Designing an antibody Fv against an acidic loop of a cyanobacterial acetyltransferase

An aspartate stands out at this site, set between a glutamine and a proline just after three consecutive glutamates. The target is an acetyltransferase from Cyanobacteriota, possibly a single domain of it.

Target sequence: MLLKEKESGDLIKILDVDALVNPTKNEVLGQNQAGEEEQDPEKFPKSKLVFPSGEVLPRCWTDKNYKTH

Starting Fv: VH: QVQLVQSGAEVKKPGSSVKVSCKASGGTFSNVSTSWVRQAPGQGLEYLGYIYPGNGRTRYNQKFKGRVTITADKSTSTAYMELSSLRSEDTAVYYCAREQYIRGTSVALAYWGQGTMVTVSS VL: DVVMTQSPLSLPVTLGQPASISCRSSQSVVLPSGENMLYWFQQRPGQSPRRLIYKASNRDSGVPDRFSGSGSGTDFTLKISRVEAEDVGVYYCMQAYVLPLTFGQGTKLEIK

In silico complex, binder last:
Amino acid sequence: MLLKEKESGDLIKILDVDALVNPTKNEVLGQNQAGEEEQDPEKFPKSKLVFPSGEVLPRCWTDKNYKTH
Amino acid sequence: QVQLVQSGAEVKKPGSSVKVSCKASGGTFSNVSTSWVRQAPGQGLEYLGYIYPGNGRTRYNQKFKGRVTITADKSTSTAYMELSSLRSEDTAVYYCAREQYIRGTSVALAYWGQGTMVTVSS
Amino acid sequence: DVVMTQSPLSLPVTLGQPASISCRSSQSVVLPSGENMLYWFQQRPGQSPRRLIYKASNRDSGVPDRFSGSGSGTDFTLKISRVEAEDVGVYYCMQAYVLPLTFGQGTKLEIK
Repeated sequence: MLLKEKESGDLIKILDVDALVNPTKNEVLGQNQAGEEEQDPEKFPKSKLVFPSGEVLPRCWTDKNYKTH
Repeated sequence: QVQLVQSGAEVKKPGSSVKVSCKASGGTFSNVSTSWVRQAPGQGLEYLGYIYPGNGRTRYNQKFKGRVTITADKSTSTAYMELSSLRSEDTAVYYCAREQYIRGTSVALAYWGQGTMVTVSS
Repeated sequence: DVVMTQSPLSLPVTLGQPASISCRSSQSVVLPSGENMLYWFQQRPGQSPRRLIYKASNRDSGVPDRFSGSGSGTDFTLKISRVEAEDVGVYYCMQAYVLPLTFGQGTKLEIK
């Protein structure tokens, strides 16, 4: 899964999707896709990630207190 | 063949700053991350951070929060590491090192510079 | 940060004999892809570090085949099948699973 870092516009390959969708995790392991090459893995704050379209991440991924019917 | 040549040894006083350069030759500079690692005398290796010159992305070891700045000049194929508010425990050899990409995947710290001795003493 | 622990810290070896260096991480350094993000470096006296092994078991170009890496998860081993005089130096493991990159304390290999 590819996300985008808000400030840089860089694409981030998400390595740990379970952490991404778990609202109790504030960070997710990923790799910056700078140019055509992957960088060393690092943790990315979810608050700084969006979908490639620019859409914000779902609240059920980022807010452990999210209450949906 | 990739070669990394670093600037010469420096003697600094506590509280000052140092800026070490790392000039790359052979291979591309802009599409390859340059990392910085230090080694205190008789001690092990310690990671400082990296820069990707293509877009200027940096990441720093939080141990050095606010004191380390890594930059790059694409026109000269040179990366720089600046360490501020120097203390005696910052006395070390400072290395630059570059990533290697194998099948589009980063493989860490393939090429190393010769090292730059920075001595911090009053 | 991931803590890397090497054993032994000092390793005197007779020329021609095998040597083995252990590296243990405080957490798994295996990516979901199955890759072990564990590296081995050699630093000869007065020289910069040199990478020997990448991703646990892959020898770098120009590294003699007497060097081998093995292990997975949290436990890794560097082996030298027959120690030569040129192998004197300090050996470091390093994890690249998550930044910051972290190294073991080093193992000093000496000829006795």

Numbering is sequential along each chain. Initially, heavy Arg57 and Arg59 in CDR-H2 share salt bridges to target Glu5, Asp10 and Glu42 between them. CDR-H3 follows the target loop from Glu37 to Asp40, and the light chain covers target Leu15, Leu29 and Pro41. All structures and outcomes here come from computation, not experiment. Each mutant is compared with the parent sequence, meaning the best design so far.

1. Owing to heavy tyrosine 50 to glutamate and heavy tyrosine 52 to arginine, the complex is predicted to weaken. In the parent's CDR-H2, Tyr50 hydrogen-bonds to target Glu42 and Tyr52 rests on target Ala34. The mutant cannot be placed reliably, so repulsion from the added glutamate is only a guess. Neither mutation is kept.

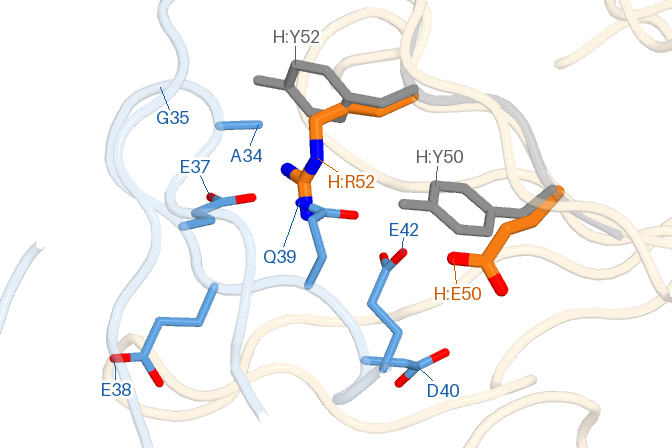
Heavy tyrosine 50 to glutamate and tyrosine 52 to arginine, overlaid on the parent's pose, with old side chains gray, new ones orange and target residues, including Ala34 and Glu42, blue. Dashes in these pictures mark polar contacts in a single prediction; the text goes by what most predictions agree on, which may be fewer bonds.

2. The heavy serine 106 to glutamine mutant is expected to bind about as strongly as the parent. Either CDR-H3 side chain lies against target Gln39 and hydrogen-bonds to target Asp40, so the extra length apparently adds nothing. Serine stays.

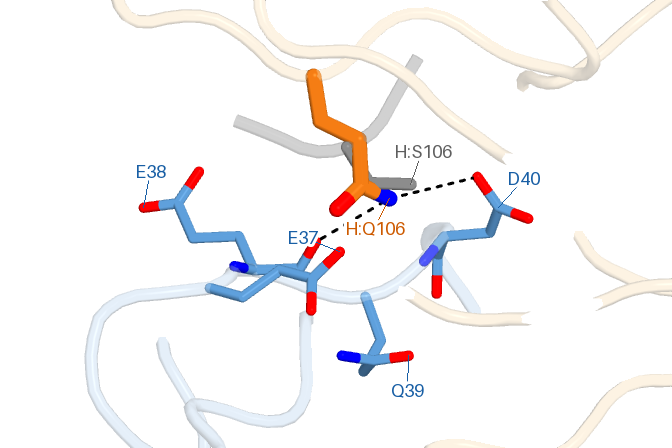
Heavy serine 106 to glutamine, beside target Gln39 and Asp40.

3. The model says heavy alanine 108 to asparagine with light tyrosine 97 to phenylalanine leaves binding about the same. In CDR-H3, asparagine turns a marginal contact with target Asp40 into a hydrogen bond, while either CDR-L3 ring sits on target Leu29. Heavy Arg57 also gains a salt bridge to target Glu42. The contacts don't explain why these gains bring no benefit, and the parent stands.

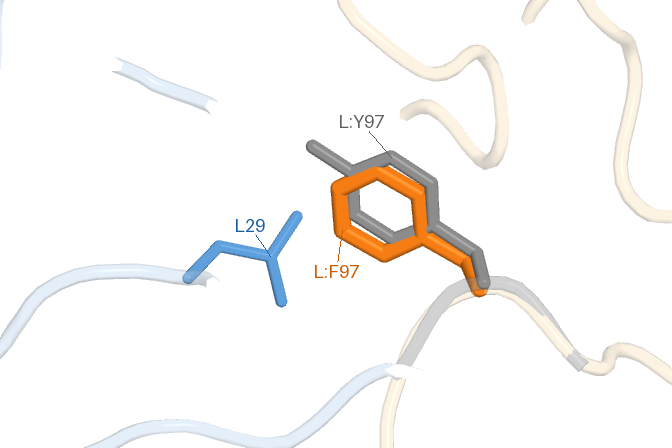
Light tyrosine 97 to phenylalanine, beside target Leu29.

4. Checked in silico, heavy tyrosine 52 to histidine with heavy glutamate 99 to arginine looks like an upgrade. Glu99 in CDR-H3 holds a negative charge near target Asp40, whereas arginine forms salt bridges with target Glu37 and Asp40. Heavy His52 still meets target Ala34 and adds a hydrogen bond to target Glu37, and light Leu101 settles against target Asp40. Replacing repulsion with attraction is a plausible cause, though this pair cannot apportion credit. Both mutations carry forward.

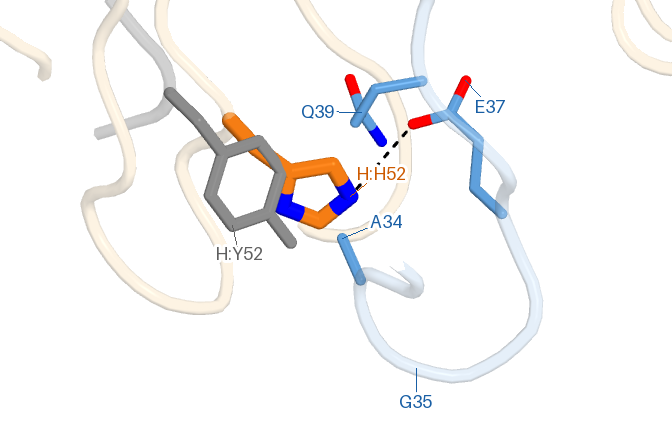
Heavy tyrosine 52 to histidine, near target Ala34 and Glu37.

5. Versus the parent sequence, light methionine 37 to arginine is predicted to bind better. The CDR-L1 methionine makes no lasting target contact, but arginine reaches target Asp40 for a salt bridge, suggesting that this carboxylate welcomes another positive partner. Heavy His52 and Ser106 also gain packing against target Glu37. The mutation is kept.

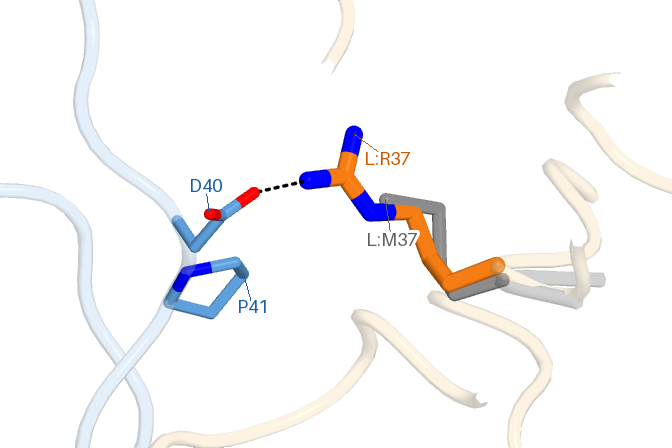
Light methionine 37 to arginine, with target Asp40 and Pro41.

6. The heavy valine 32 to threonine mutant shows better computed binding. Valine in CDR-H1 only grazes target Glu37, while threonine packs against it, and heavy Asn55 gains a hydrogen bond to target Asn32. A similarly sized but more polar side chain may suit the charged neighbour better. Threonine joins the parent sequence.

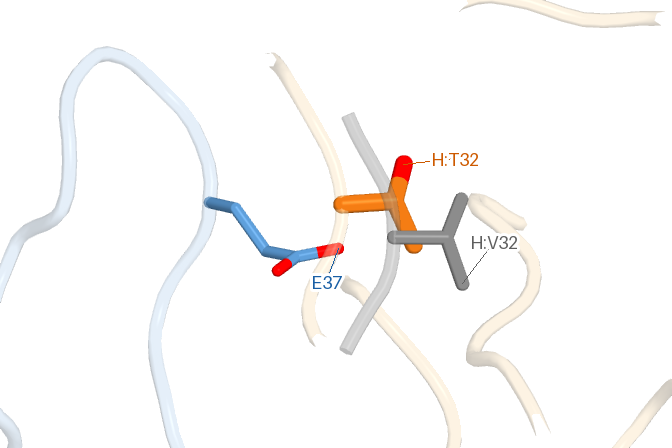
Heavy valine 32 to threonine, beside target Glu37.

7. Owing to heavy alanine 108 to lysine, the modelled complex weakens sharply. Lysine forms a salt bridge with target Asp40, which alanine hardly reaches. However, heavy Ser33 and Asn55 lose hydrogen bonds to target Gln39 and Asn32 respectively, and light Glu35 ends up near target Glu38. The long side chain probably pushes the loop out of position. Alanine stays.

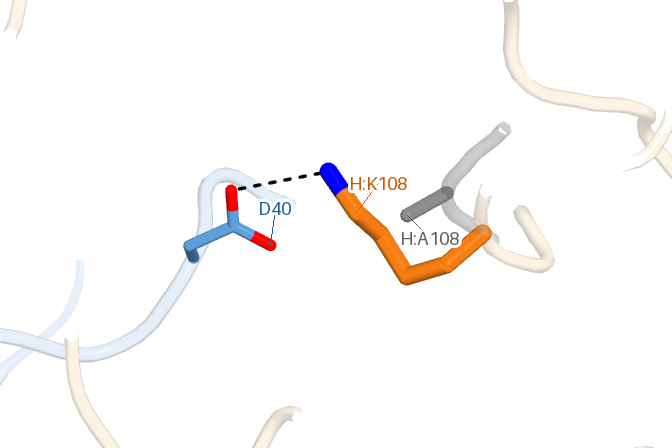
Heavy alanine 108 to lysine, beside target Asp40.

8. The light leucine 101 to asparagine mutant is expected to bind less strongly. In CDR-L3, it trades packing against target Asp40 for a hydrogen bond to that residue. Leucine's nonpolar fit seems to be worth more, and it is retained.

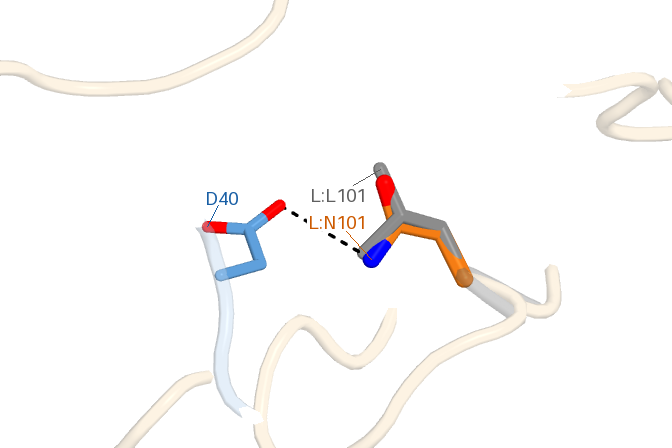
Light leucine 101 to asparagine, beside target Asp40.

9. The model says heavy serine 33 to phenylalanine with heavy asparagine 55 to arginine greatly weakens the interface. Phenylalanine in CDR-H1 keeps the backbone hydrogen bond to target Glu37 but replaces serine's side-chain bonds to target Glu37 and Gln39 with packing. Arginine in CDR-H2 exchanges a hydrogen bond to target Asn32 for a salt bridge to target Asp10. Heavy His52 and Arg99 lose their packing on target Glu37, perhaps crowded by the ring, though either mutation could be responsible. Both are dropped.

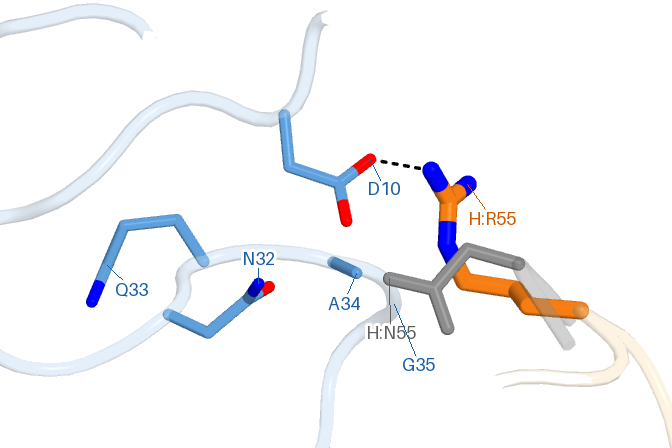
Heavy asparagine 55 to arginine, near target Asp10, Asn32 and Ala34.

10. Checked in silico, heavy arginine 57 to lysine with light alanine 96 to valine looks like a downgrade. Arginine pairs with target Glu5, Asp10 and Glu42, but lysine, lacking its broad guanidinium group, keeps only Asp10. Either CDR-L3 residue merely brushes the target. Salt bridges from heavy Arg59 to target Glu5 and light Arg37 to target Asp40 also vanish. The thinner charge network likely explains the result, and neither mutation is kept.

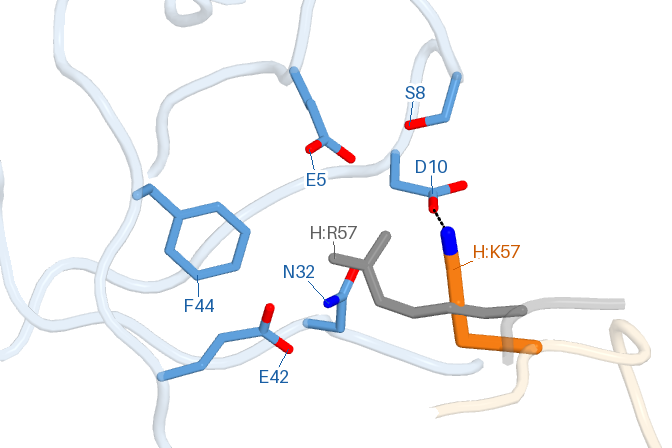
Heavy arginine 57 to lysine, among target Glu5, Asp10 and Glu42.

11. Versus the parent sequence, heavy threonine 32 to isoleucine with heavy arginine 99 to serine is predicted to bind far worse. Both parent residues press against target Glu37, which their replacements scarcely reach, and the arginine's salt bridge to target Asp40 disappears. This mutant alone cannot separate the two effects. The parent stands.

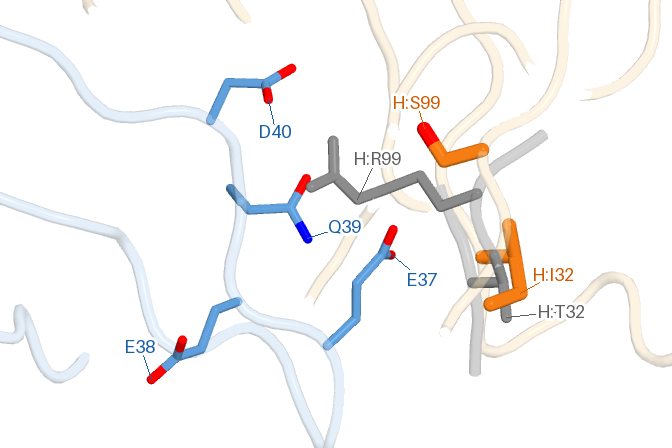
Heavy threonine 32 to isoleucine and arginine 99 to serine, near target Glu37 and Asp40.

12. The heavy arginine 99 to serine single mutant shows much poorer computed binding. Serine again gives up the salt bridge to target Asp40, and heavy Thr32 loses its packing on target Glu37 despite being unchanged. Removing this arginine is therefore enough for a large drop, perhaps because it also steadies the loop for its neighbours. Arginine stays.

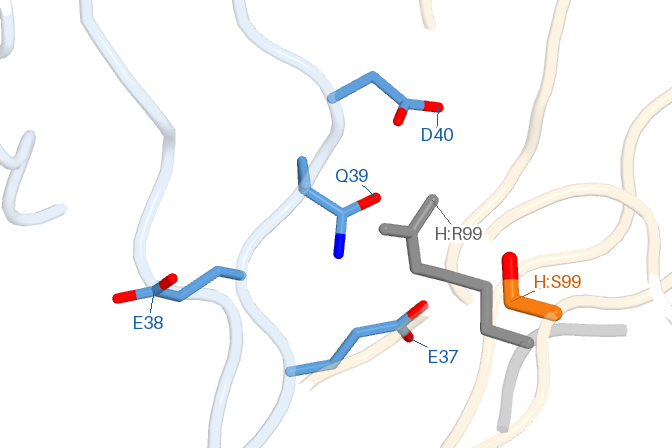
Heavy arginine 99 to serine, near target Glu37 and Asp40.

13. Owing to light leucine 99 to glutamine, the complex is predicted to weaken. This CDR-L3 position keeps its backbone hydrogen bond with target Pro41 and its contact with target Glu42, but no longer packs against target Asp40. Heavy Arg99 also loses packing on target Glu37. As at light position 101, leucine appears to fit better than an amide, and it remains.

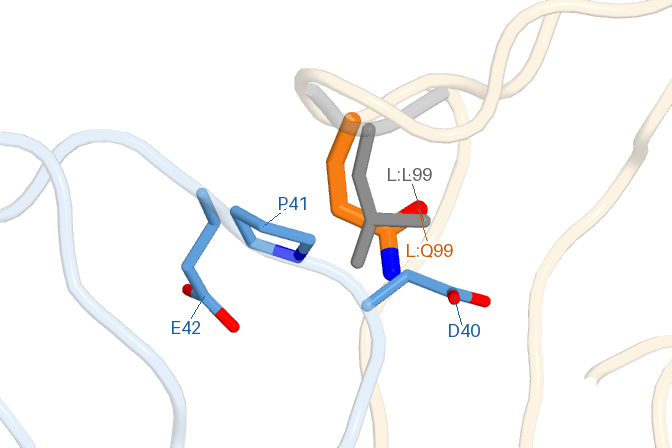
Light leucine 99 to glutamine, with target Asp40, Pro41 and Glu42.

14. The heavy alanine 108 to phenylalanine mutant is expected to bind far less strongly. Alanine just skims target Asp40, and the mutant gives no trustworthy structure from which to read contacts. Limited room would fit the pattern here, with asparagine tolerated in a double mutant but larger residues penalized. The mutation is discarded.

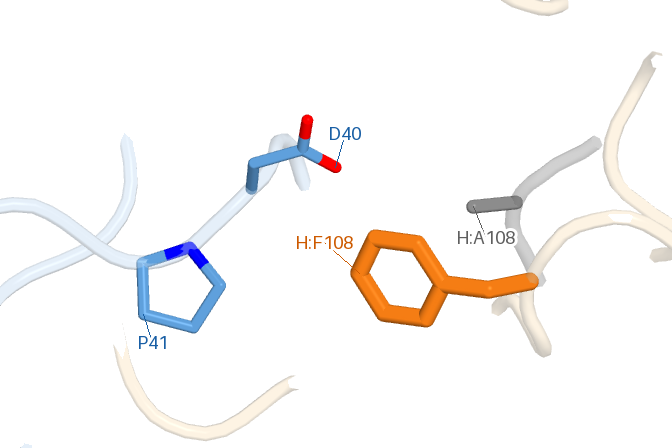
Heavy alanine 108 to phenylalanine, with target Asp40 and Pro41.

15. The model says heavy arginine 99 to alanine severely weakens the interface. Alanine holds neither target Glu37 nor Asp40. Heavy Ser33 also loses its side-chain hydrogen bonds to target Glu37 and Gln39, and heavy Tyr50 its packing on the latter, again suggesting that arginine organizes the surrounding contacts. The parent is unchanged.

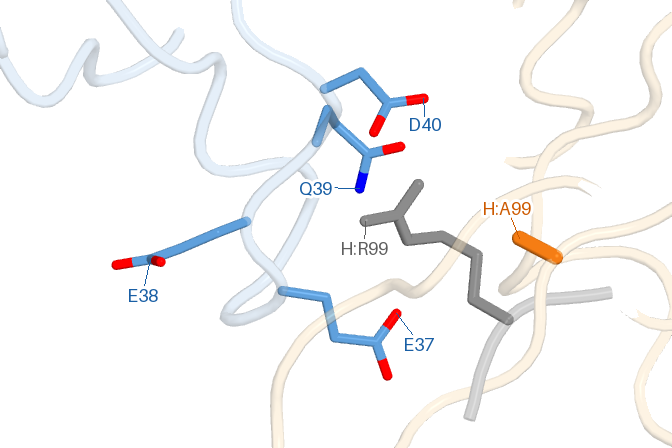
Heavy arginine 99 to alanine, near target Glu37, Gln39 and Asp40.

16. Checked in silico, light leucine 31 to aspartate looks like a downgrade. The CDR-L1 leucine leans on target Leu15, whereas aspartate finds no stable partner, and light Arg37 loses its salt bridge to target Asp40. A carboxylate presumably suits neither the hydrophobic patch nor its acidic surroundings. Leucine stays.

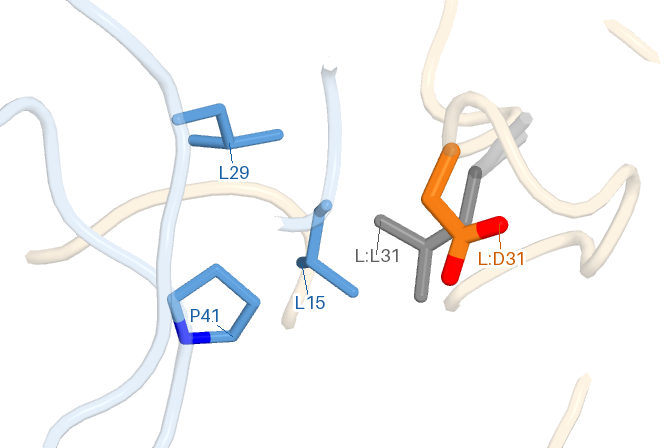
Light leucine 31 to aspartate, with target Leu15, Leu29 and Pro41.

The best design overall is mutant 6, predicted to bind far better than the start. It carries heavy valine 32 to threonine, heavy tyrosine 52 to histidine, heavy glutamate 99 to arginine and light methionine 37 to arginine.

Final Fv: VH: QVQLVQSGAEVKKPGSSVKVSCKASGGTFSNTSTSWVRQAPGQGLEYLGYIHPGNGRTRYNQKFKGRVTITADKSTSTAYMELSSLRSEDTAVYYCARRQYIRGTSVALAYWGQGTMVTVSS VL: DVVMTQSPLSLPVTLGQPASISCRSSQSVVLPSGENRLYWFQQRPGQSPRRLIYKASNRDSGVPDRFSGSGSGTDFTLKISRVEAEDVGVYYCMQAYVLPLTFGQGTKLEIK

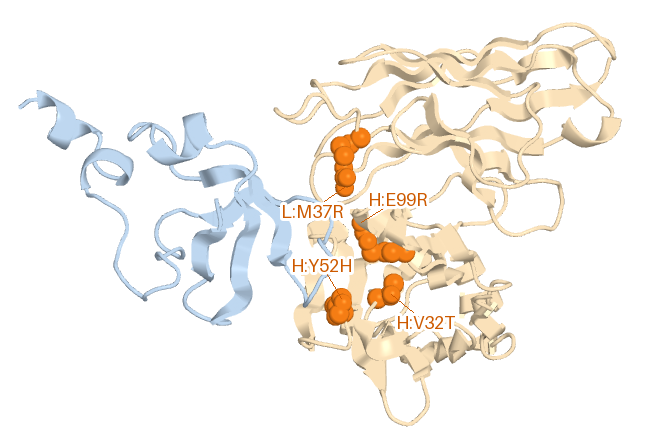
The whole final complex, with the target pale blue, the binder pale orange and side chains that differ from the start as orange spheres.

The predictions favor well-placed arginines against this target: heavy Arg99 and light Arg37 at target Asp40, and heavy Arg57 and Arg59 over the target's Glu5, Asp10 and Glu42 cluster. Around target Glu37 they favor compact polar residues, namely heavy Thr32, Ser33 and His52, although only threonine is tested alone. On the light chain they favor leucine, with Leu99 and Leu101 against target Asp40 and Leu31 against target Leu15.

They argue against shortening heavy Arg99, making those leucines polar, adding acidic residues to the interface, or putting a large side chain at heavy position 108. A new salt bridge or hydrogen bond seems to improve predicted binding only when the existing fit around the loop survives.